# Fitting an antibody to a charged crystallin surface

How can an antibody grip a surface where acidic and basic side chains lie side by side, mixed with histidines and an aromatic ring? Covering a charge strips away its water, and a partner that attracts one residue may repel its neighbour. This is the problem posed by a loop-rich site on a Streptomyces beta/gamma crystallin 'Greek key' domain-containing protein.

Target sequence: MSSQIGFGFEQRIREGAVLTLSDFMDGIPESQVPRVFEHHDFKGRAAELGAGTYTVLTDQQVGDNIISSVRVPAGWKVSLFTDPGLQGRSLVLTADLARLDGEFDDKVSSIKVERN

Starting antibody Fv: VH: EVQLLESGGGLVQPGGSLRLSCAASGFTISSFEMSWVRQAPGKGLEWVSSIFPKRDYIYYADSVKGRFTISRDNSKNTLYLQMNSLRAEDTAVYYCARDPYDYRSGEDFDEVWGQGTTVTVSS VL: QAVLTQPASLSASPGASASLTCTLRSGISVGYNVIYWYQQKPGSPPQYLLRYYSDSDKQQGSGVPSRFSGSKDASANAGILLISGLQSEDEADYYCMIWHSSSYVFGGGTKLTVL

Modelled complex:
Amino acid sequence: MSSQIGFGFEQRIREGAVLTLSDFMDGIPESQVPRVFEHHDFKGRAAELGAGTYTVLTDQQVGDNIISSVRVPAGWKVSLFTDPGLQGRSLVLTADLARLDGEFDDKVSSIKVERN
Amino acid sequence: EVQLLESGGGLVQPGGSLRLSCAASGFTISSFEMSWVRQAPGKGLEWVSSIFPKRDYIYYADSVKGRFTISRDNSKNTLYLQMNSLRAEDTAVYYCARDPYDYRSGEDFDEVWGQGTTVTVSS
Amino acid sequence: QAVLTQPASLSASPGASASLTCTLRSGISVGYNVIYWYQQKPGSPPQYLLRYYSDSDKQQGSGVPSRFSGSKDASANAGILLISGLQSEDEADYYCMIWHSSSYVFGGGTKLTVL
């Protein structure tokens, strides 16, 4: 119990969950949770992200170095990081961003999703 | 100099097939979103298909799904549109176009259009 | 019923401003869509002008004069292309476009006449 509460417990509690992963989400109306998209302008494969941390991006989530656009509903904050484990350069979003710039486009390796 | 040159248009009977080519020069086709857009005589623009460099995502207009296939040959730096089961309503000038964003460098350039190639489907 | 609706024609005087509208179908919010604008002159391929999502998230096409600008009218559910200081070479067809349901969709186009 104590070892699970220590290092592994903290990471397990804060680990985010991908709620939906779909190639067709770009045609779906407003979502209640943040979405990250493979292509600019909210196009292509997308994932809906629940609150928590995504310290490594897997292909079953949204993929490492893939994200190009992000929808952030009112009351949410999405922090994007260029390295795994919430490390490297960061970009904090509280609103939709149709195009990540060259510093972050295809360079996002970890994410923190928060309700404000 | 960046250019797109379409070819392969012509006269074809309904039910026939045709393959359009779009030769690219001055840039690497595989790092850009590439599209086909058509325009029937005296009509507006209609998007046909796009191919994205990431994960080879391909999208088609509903009017052409199952009949048209977009592809690219990176060794020839050429985009293709294979058109099967052609119908009269496919008669149009077909343009290829390059999105400004270079997925390899992460930089924006110009959007580029070809001059178009004419497809006429007539019995 | 159409995803995007544009008036078929619009006339304006040289030096004036023209406001071209692109109305999205009920149920498709302009606020959630990037609006792309294209110009096409007779006998030529289309030319990209600009895209607009918000004042902080927009892009002017390379070489496109600053007198072309994009905006949105949320109450009309419409994208707007504003052309100020109209010149005779601005006479052209203008198309809006969005990405909707995994497809690019063009409006029907507006023919702008400069008289």

All structures and binding outcomes here are computed predictions, with nothing measured experimentally. Binder residues are marked heavy or light and numbered sequentially along each chain; all others belong to the target. Each variant is built on, and compared with, the current lead, initially the starting design.

## The heavy-chain loops and light CDR3

What happens when heavy Lys54Gln is paired with light Trp99Asp? The variant is a far poorer predicted binder. In the lead, heavy Lys54 forms a salt bridge with target Asp106, and light Trp99 lies against Lys43. The variant cannot be placed reliably, so blaming the lost charge or ring is only an inference.

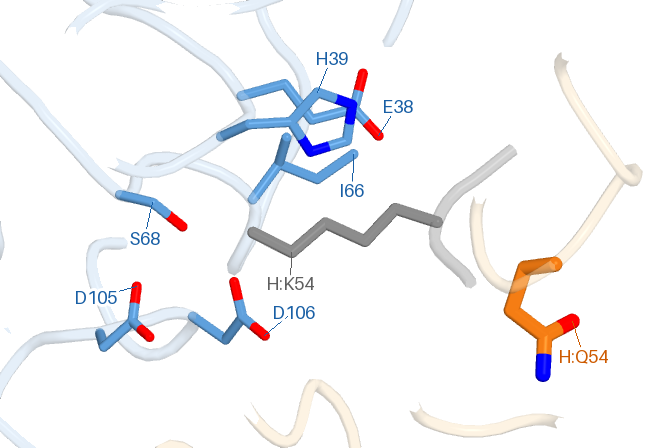
Heavy Lys54Gln overlaid on the earlier pose near target Asp106, with the old side chain gray, the new one orange and target residues blue. Throughout, dashed lines are the polar contacts of just the one model drawn; a bond that most other predictions lack is treated as absent in the text.

How do heavy Glu33Asp and light Trp99Lys fare? They score far below the lead. Both original residues meet target Lys43, the glutamate through a salt bridge. No dependable pose emerges, but a shorter acid may fail to reach Lys43, and an added lysine could repel it.

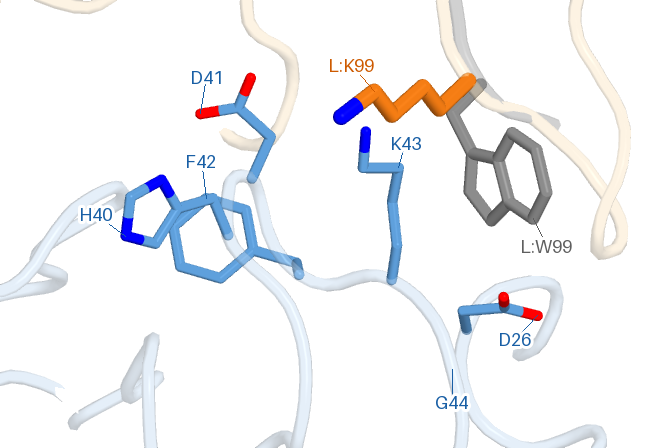
Light Trp99Lys overlaid on the earlier pose near target Asp26 and Lys43.

What about heavy Phe52Pro with heavy Gly106Glu? The pair is expected to hurt greatly. Heavy Phe52 rests against target His39 and Lys43, while heavy Gly106 has no stable partner. The new arrangement is uncertain; besides removing a ring, these edits could distort the loop backbones.

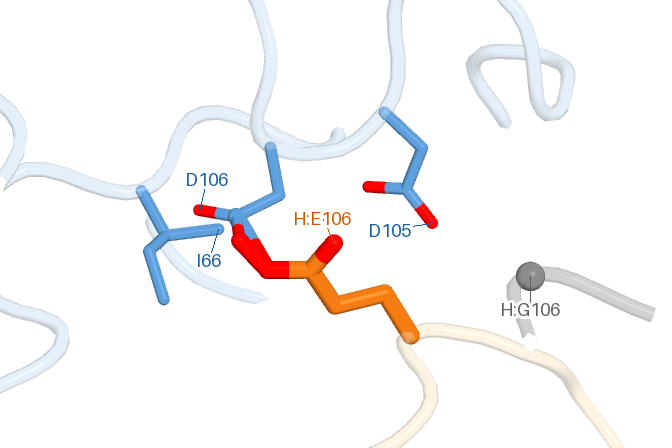
Heavy Gly106Glu with target Ile66, Asp105 and Asp106.

What follows from heavy Tyr57Ser and heavy Tyr101Glu? This variant comes out ahead in the prediction and becomes the current lead. Heavy Ser57 exchanges packing against target Glu38, His39 and Arg45 for a hydrogen bond to Glu38. Heavy Glu101 hydrogen-bonds to His40 instead of Asp105, but brings negative charge near Asp105 and Asp106. One edit's benefit could be masking the other's cost.

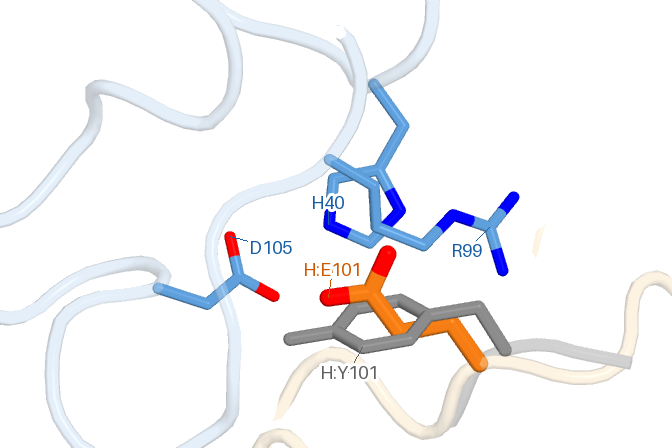
Heavy Tyr101Glu with target His40, Arg99 and Asp105.

## Around target Arg71, Phe42 and Lys43

What do heavy Glu107Lys and light Tyr32Gln do? Predicted binding is about level, and the lead stays. Heavy position 107 makes no lasting contact with either charge. Light Gln32 gives up packing against target Pro29 and Glu30, but keeps the backbone hydrogen bond to Arg71 and gains further hydrogen bonding there. Heavy-chain bonds to Glu38 also disappear, so gains and losses may cancel.

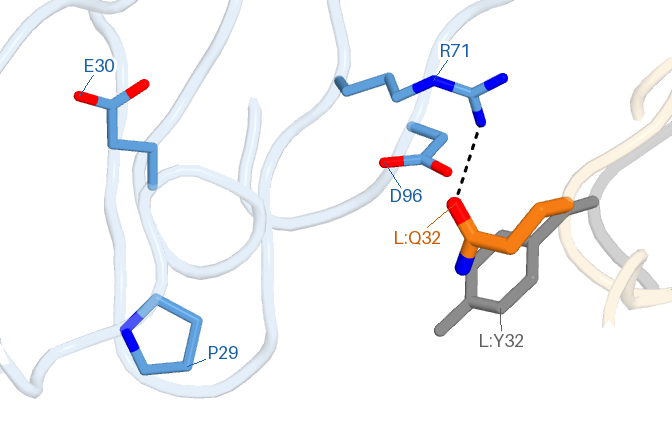
Light Tyr32Gln with target Pro29, Glu30 and Arg71.

How does heavy Phe52Tyr combine with light Tyr53Leu? The result scores below the lead. Heavy Tyr52 keeps His39 and adds a hydrogen bond to Lys43. Light Leu53 still meets Phe42, but loses packing against Asp96 and Ala98 and hydrogen bonds to Arg71 and Asp96. Leucine plausibly covers too little of this patch.

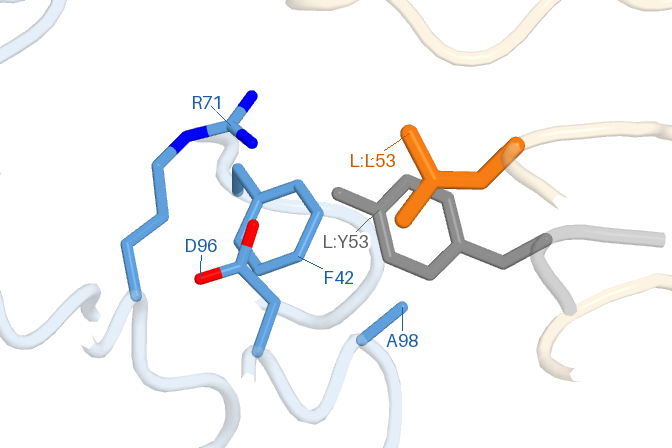
Light Tyr53Leu with target Phe42, Arg71, Asp96 and Ala98.

What if heavy Glu101Gln and Gly106Ser join light Trp99Gln and Tyr104Asp? The variant falls far behind in the prediction. In the lead, heavy Glu101 bonds to target His40, heavy Gly106 grazes Asp105, and both light-chain rings press against Lys43. Stripping away those rings may be costly, though without a trustworthy pose the cause stays open.

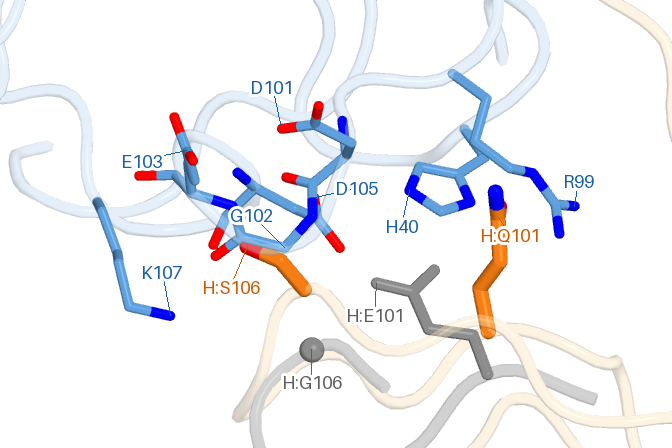
Heavy Glu101Gln and Gly106Ser overlaid on the earlier pose near target His40, Arg99 and Asp105.

Where do heavy Glu33Tyr and heavy Phe52Leu leave the design? It is a much poorer predicted binder. The edits remove the acid paired with target Lys43 and the ring against His39. The pose is unresolved, but a bulky, neutral tyrosine seems ill suited to balancing lysine's charge.

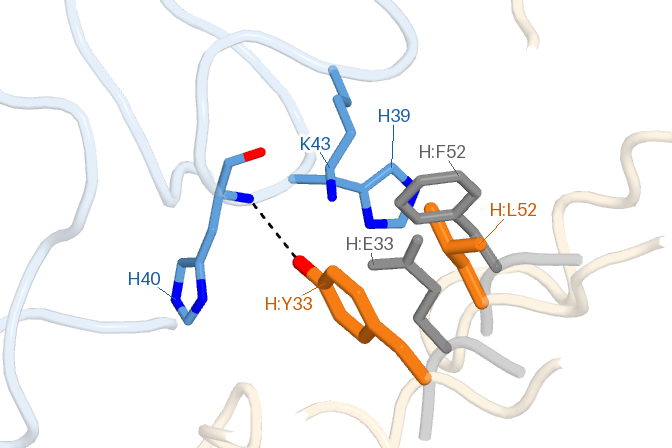
Heavy Glu33Tyr and Phe52Leu with target His39, His40 and Lys43.

## The CDR3 edges and the CDR2 loops

What comes of heavy Tyr103Phe with light Tyr53Arg, Asp57Ser and Ser101Thr? Together they score far below the lead. Light Arg53 gains a salt bridge to target Asp96 but sits near the positive Arg71, and light Ser57 lets go of Ala98. Heavy position 103 and light position 101 only skim the target before and after. Repulsion may contribute, although the whole pose shifts, obscuring individual effects.

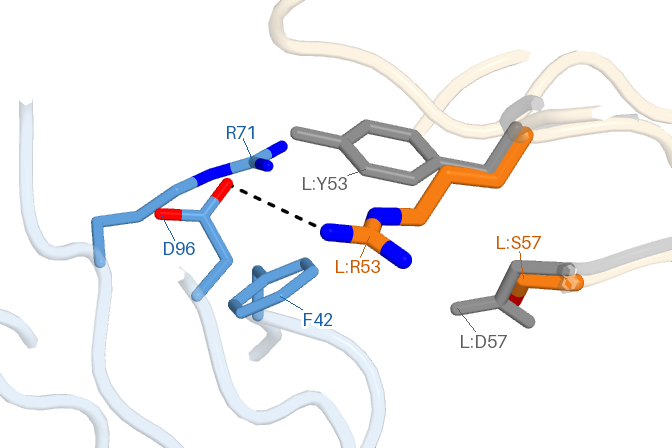
Light Tyr53Arg and Asp57Ser near target Phe42, Arg71 and Asp96, with the old binder overlaid on the new pose.

And heavy Tyr103His with light Ser102Asp? This pair is expected to help, and both edits carry forward. Heavy His103 loses the tyrosine's faint contacts with target His39 and Asp106. Light Asp102 drops a hydrogen bond to Asp26 and merely brushes Leu21. Salt bridges elsewhere vanish too, so these contacts do not explain the gain.

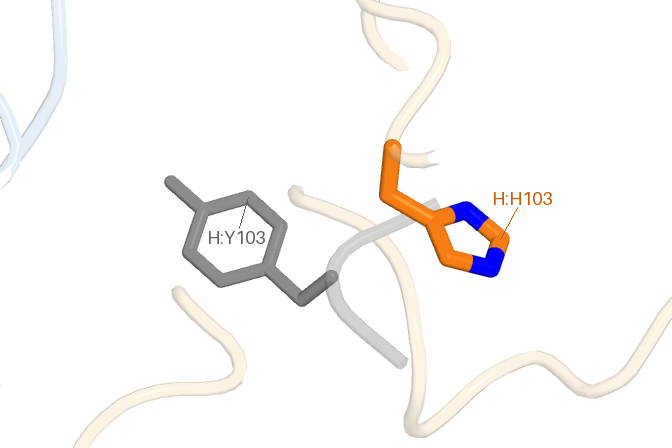
Heavy Tyr103His, with the old binder overlaid on the new pose and no target residue close enough to draw.

What is the effect of heavy Phe52Leu and heavy Lys54Asn? The variant comes out behind in the prediction. Heavy Leu52 retains target His39 but loses Lys43. In the lead, heavy Lys54 pairs with Asp106 and hydrogen-bonds to Ser68 and the backbones of Glu38 and Ile66. Asparagine sustains none of this, probably because it is short and uncharged.

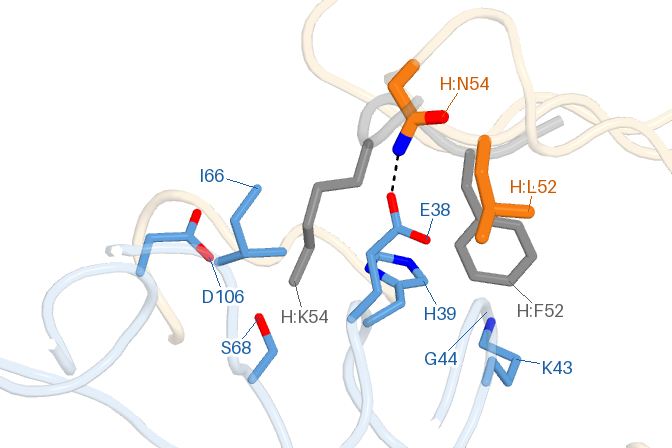
Heavy Lys54Asn and Phe52Leu with target His39, Lys43, Ser68 and Asp106.

## Around target His39, His40 and Asp96

How does heavy Glu101Tyr fare alongside light Tyr32Gln, Tyr53Phe and Asp57Ser? The variant is a better predicted binder and becomes the current lead. Restored heavy Tyr101 stays against target His40, trading the glutamate's bonds to His40 and Arg99 for a hydrogen bond to Asp105. Light Phe53 still covers Phe42, Asp96 and Ala98, suggesting that the hydroxyl is dispensable. Light Gln32 keeps the backbone bond to Arg71, while light Ser57 nearly releases Ala98. The glutamine also appears in the earlier level variant, and no single edit can claim this gain.

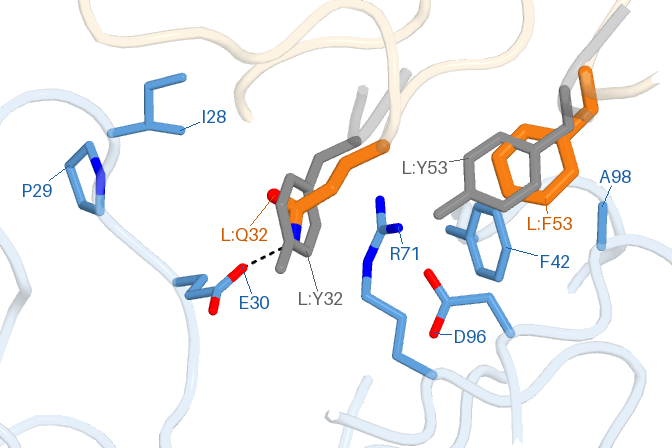
Light Tyr32Gln and Tyr53Phe with target Glu30, Phe42, Arg71 and Asp96.

What happens with heavy Phe52Met and Tyr101Val plus light Gly27Lys and Phe53Tyr? They score far below the lead. Heavy Met52 loses target Lys43, and heavy Val101 touches His40 and Arg99 without bonding to Asp105. Light Lys27 stays peripheral, and light Tyr53 regains its hydrogen bond to Asp96. The heavy-chain losses may outweigh that recovery.

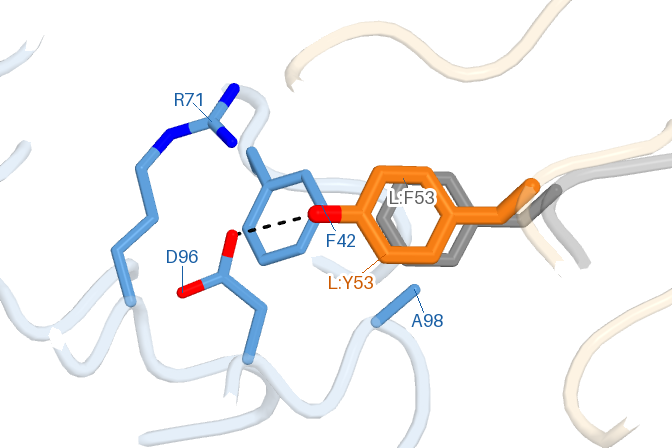
Light Phe53Tyr with target Phe42, Arg71, Asp96 and Ala98.

What about heavy Phe52Gln and Tyr59His with light Ser29Ile and Gln32Arg? The set is expected to hurt. Heavy Gln52 loses target Lys43, heavy His59 leaves Gly44, and heavy Lys54 loses its bonds to the target backbone. Light position 29 remains unengaged. Light Arg32 pairs with Asp96 but lies against Arg71, where repulsion may offset the attraction.

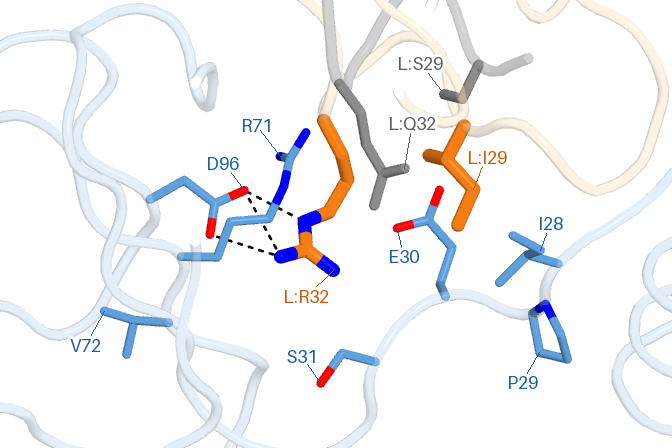
Light Gln32Arg and Ser29Ile with target Glu30, Arg71 and Asp96.

How do heavy Tyr101Ile and light Gly27Ile compare with the lead? They give a poorer predicted binder. Light Ile27 gains packing against target Asp23. Heavy Ile101, like valine, meets His40 and Arg99 but cannot hydrogen-bond to Asp105, and some heavy CDR2 contacts slip away. Heavy position 101 may prefer a side chain capable of hydrogen bonding, as tyrosine and glutamate both are.

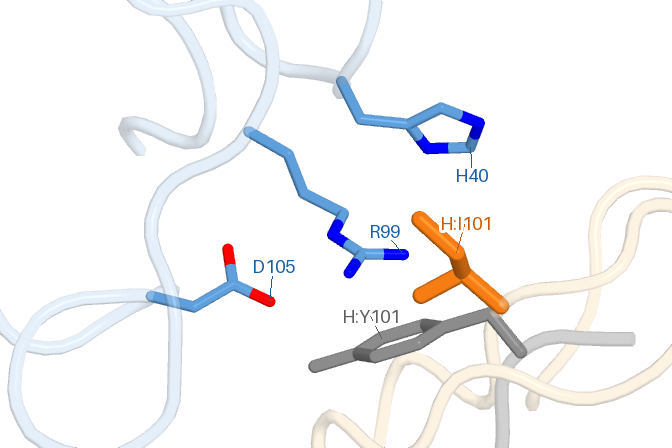
Heavy Tyr101Ile with target His40, Arg99 and Asp105.

## Heavy Arg55 and light CDR1 and CDR2

What do heavy Phe52Tyr and Arg55Pro bring when combined with light Ser29Arg and Asp102Leu? The variant scores below the lead. Heavy Tyr52 again bonds to target Lys43, light Leu102 settles against Gly44, and light Arg29 finds no regular partner. Heavy Pro55 forfeits arginine's salt bridge to Asp59, backbone bond to Val62 and packing against Ile66. Neighbouring heavy Lys54 also loses contacts, suggesting that proline disturbs the loop.

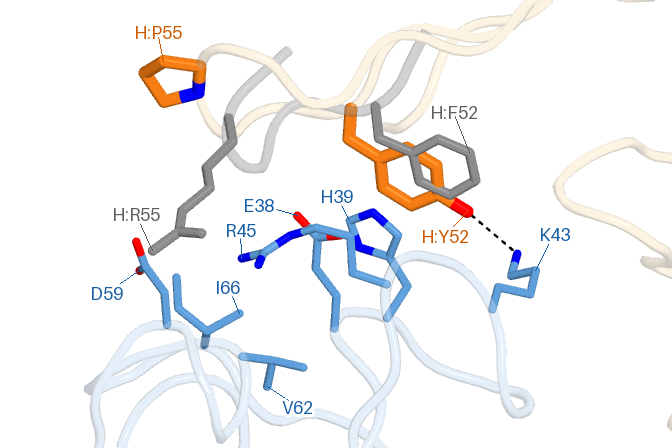
Heavy Arg55Pro and Phe52Tyr with target Lys43, Asp59, Val62 and Ile66.

What results from light Ser29Arg, Tyr36Phe, Phe53Leu and Ser57Asp? This variant comes out far behind in the prediction. Light Arg29 gains a salt bridge to target Glu30, and light Asp57 recovers its hold on Ala98. However, light Phe36 lacks the hydroxyl that bonds to Asp41, and light Leu53 again reaches only Phe42. Covering Asp41 without that polar partner, together with the reduced packing, could outweigh the additions.

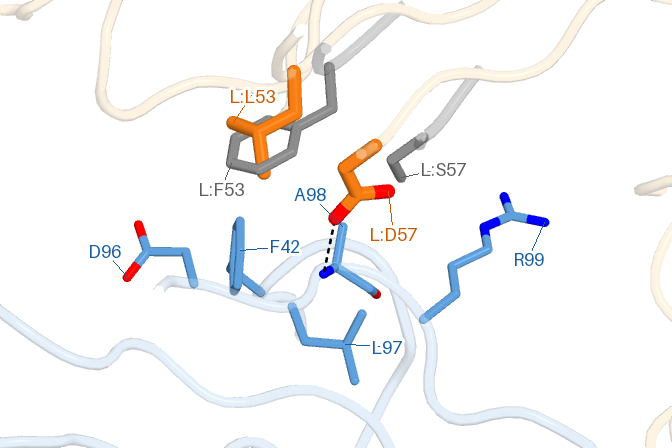
Light Phe53Leu and Ser57Asp with target Phe42, Asp96 and Ala98.

## The whole interface

The best design overall is the lead formed by heavy Glu101Tyr with light Tyr32Gln, Tyr53Phe and Asp57Ser. It also carries heavy Tyr57Ser, heavy Tyr103His and light Ser102Asp, with heavy position 101 back at its starting tyrosine. It is a far better predicted binder than the start, and its interface is confidently modelled.

Its sequence: VH: EVQLLESGGGLVQPGGSLRLSCAASGFTISSFEMSWVRQAPGKGLEWVSSIFPKRDSIYYADSVKGRFTISRDNSKNTLYLQMNSLRAEDTAVYYCARDPYDHRSGEDFDEVWGQGTTVTVSS VL: QAVLTQPASLSASPGASASLTCTLRSGISVGQNVIYWYQQKPGSPPQYLLRYFSDSSKQQGSGVPSRFSGSKDASANAGILLISGLQSEDEADYYCMIWHSDSYVFGGGTKLTVL

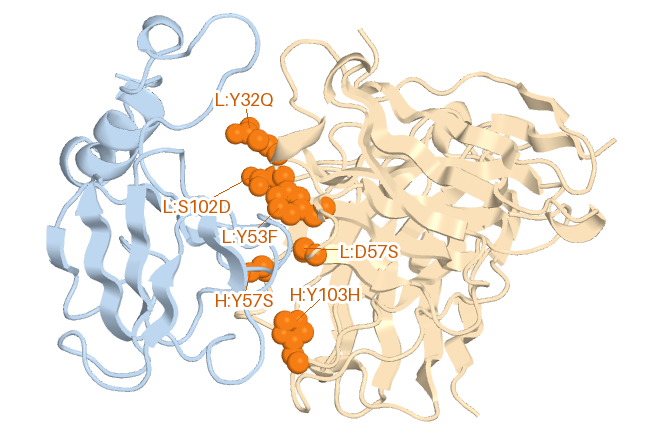
The whole final complex, with the target pale blue, the binder pale orange and side chains that differ from the start as orange spheres.

Because edits always come in groups here, each positional preference is an inference. Around target Lys43, the predictions favor an acid at heavy position 33 and the rings of heavy Phe52, light Trp99 and light Tyr104, matching both lysine's charged tip and its hydrocarbon stem. They also favor long, basic heavy Lys54 and Arg55, which reach target Asp106, Asp59 and nearby backbone groups.

Elsewhere, the preferred design offers hydroxyls to target acids: heavy Ser57 to Glu38, heavy Tyr101 to Asp105 and light Tyr36 to Asp41. An aromatic ring at light position 53 spans Phe42, Asp96 and Ala98.

The predictions disfavor replacing heavy Phe52 or light Trp99, putting aliphatic side chains at heavy position 101 or light position 53, and placing arginine beside target Arg71. On this mixed-charge surface, they favor preserving existing packing and hydrogen-bond networks over sacrificing them for a new salt bridge.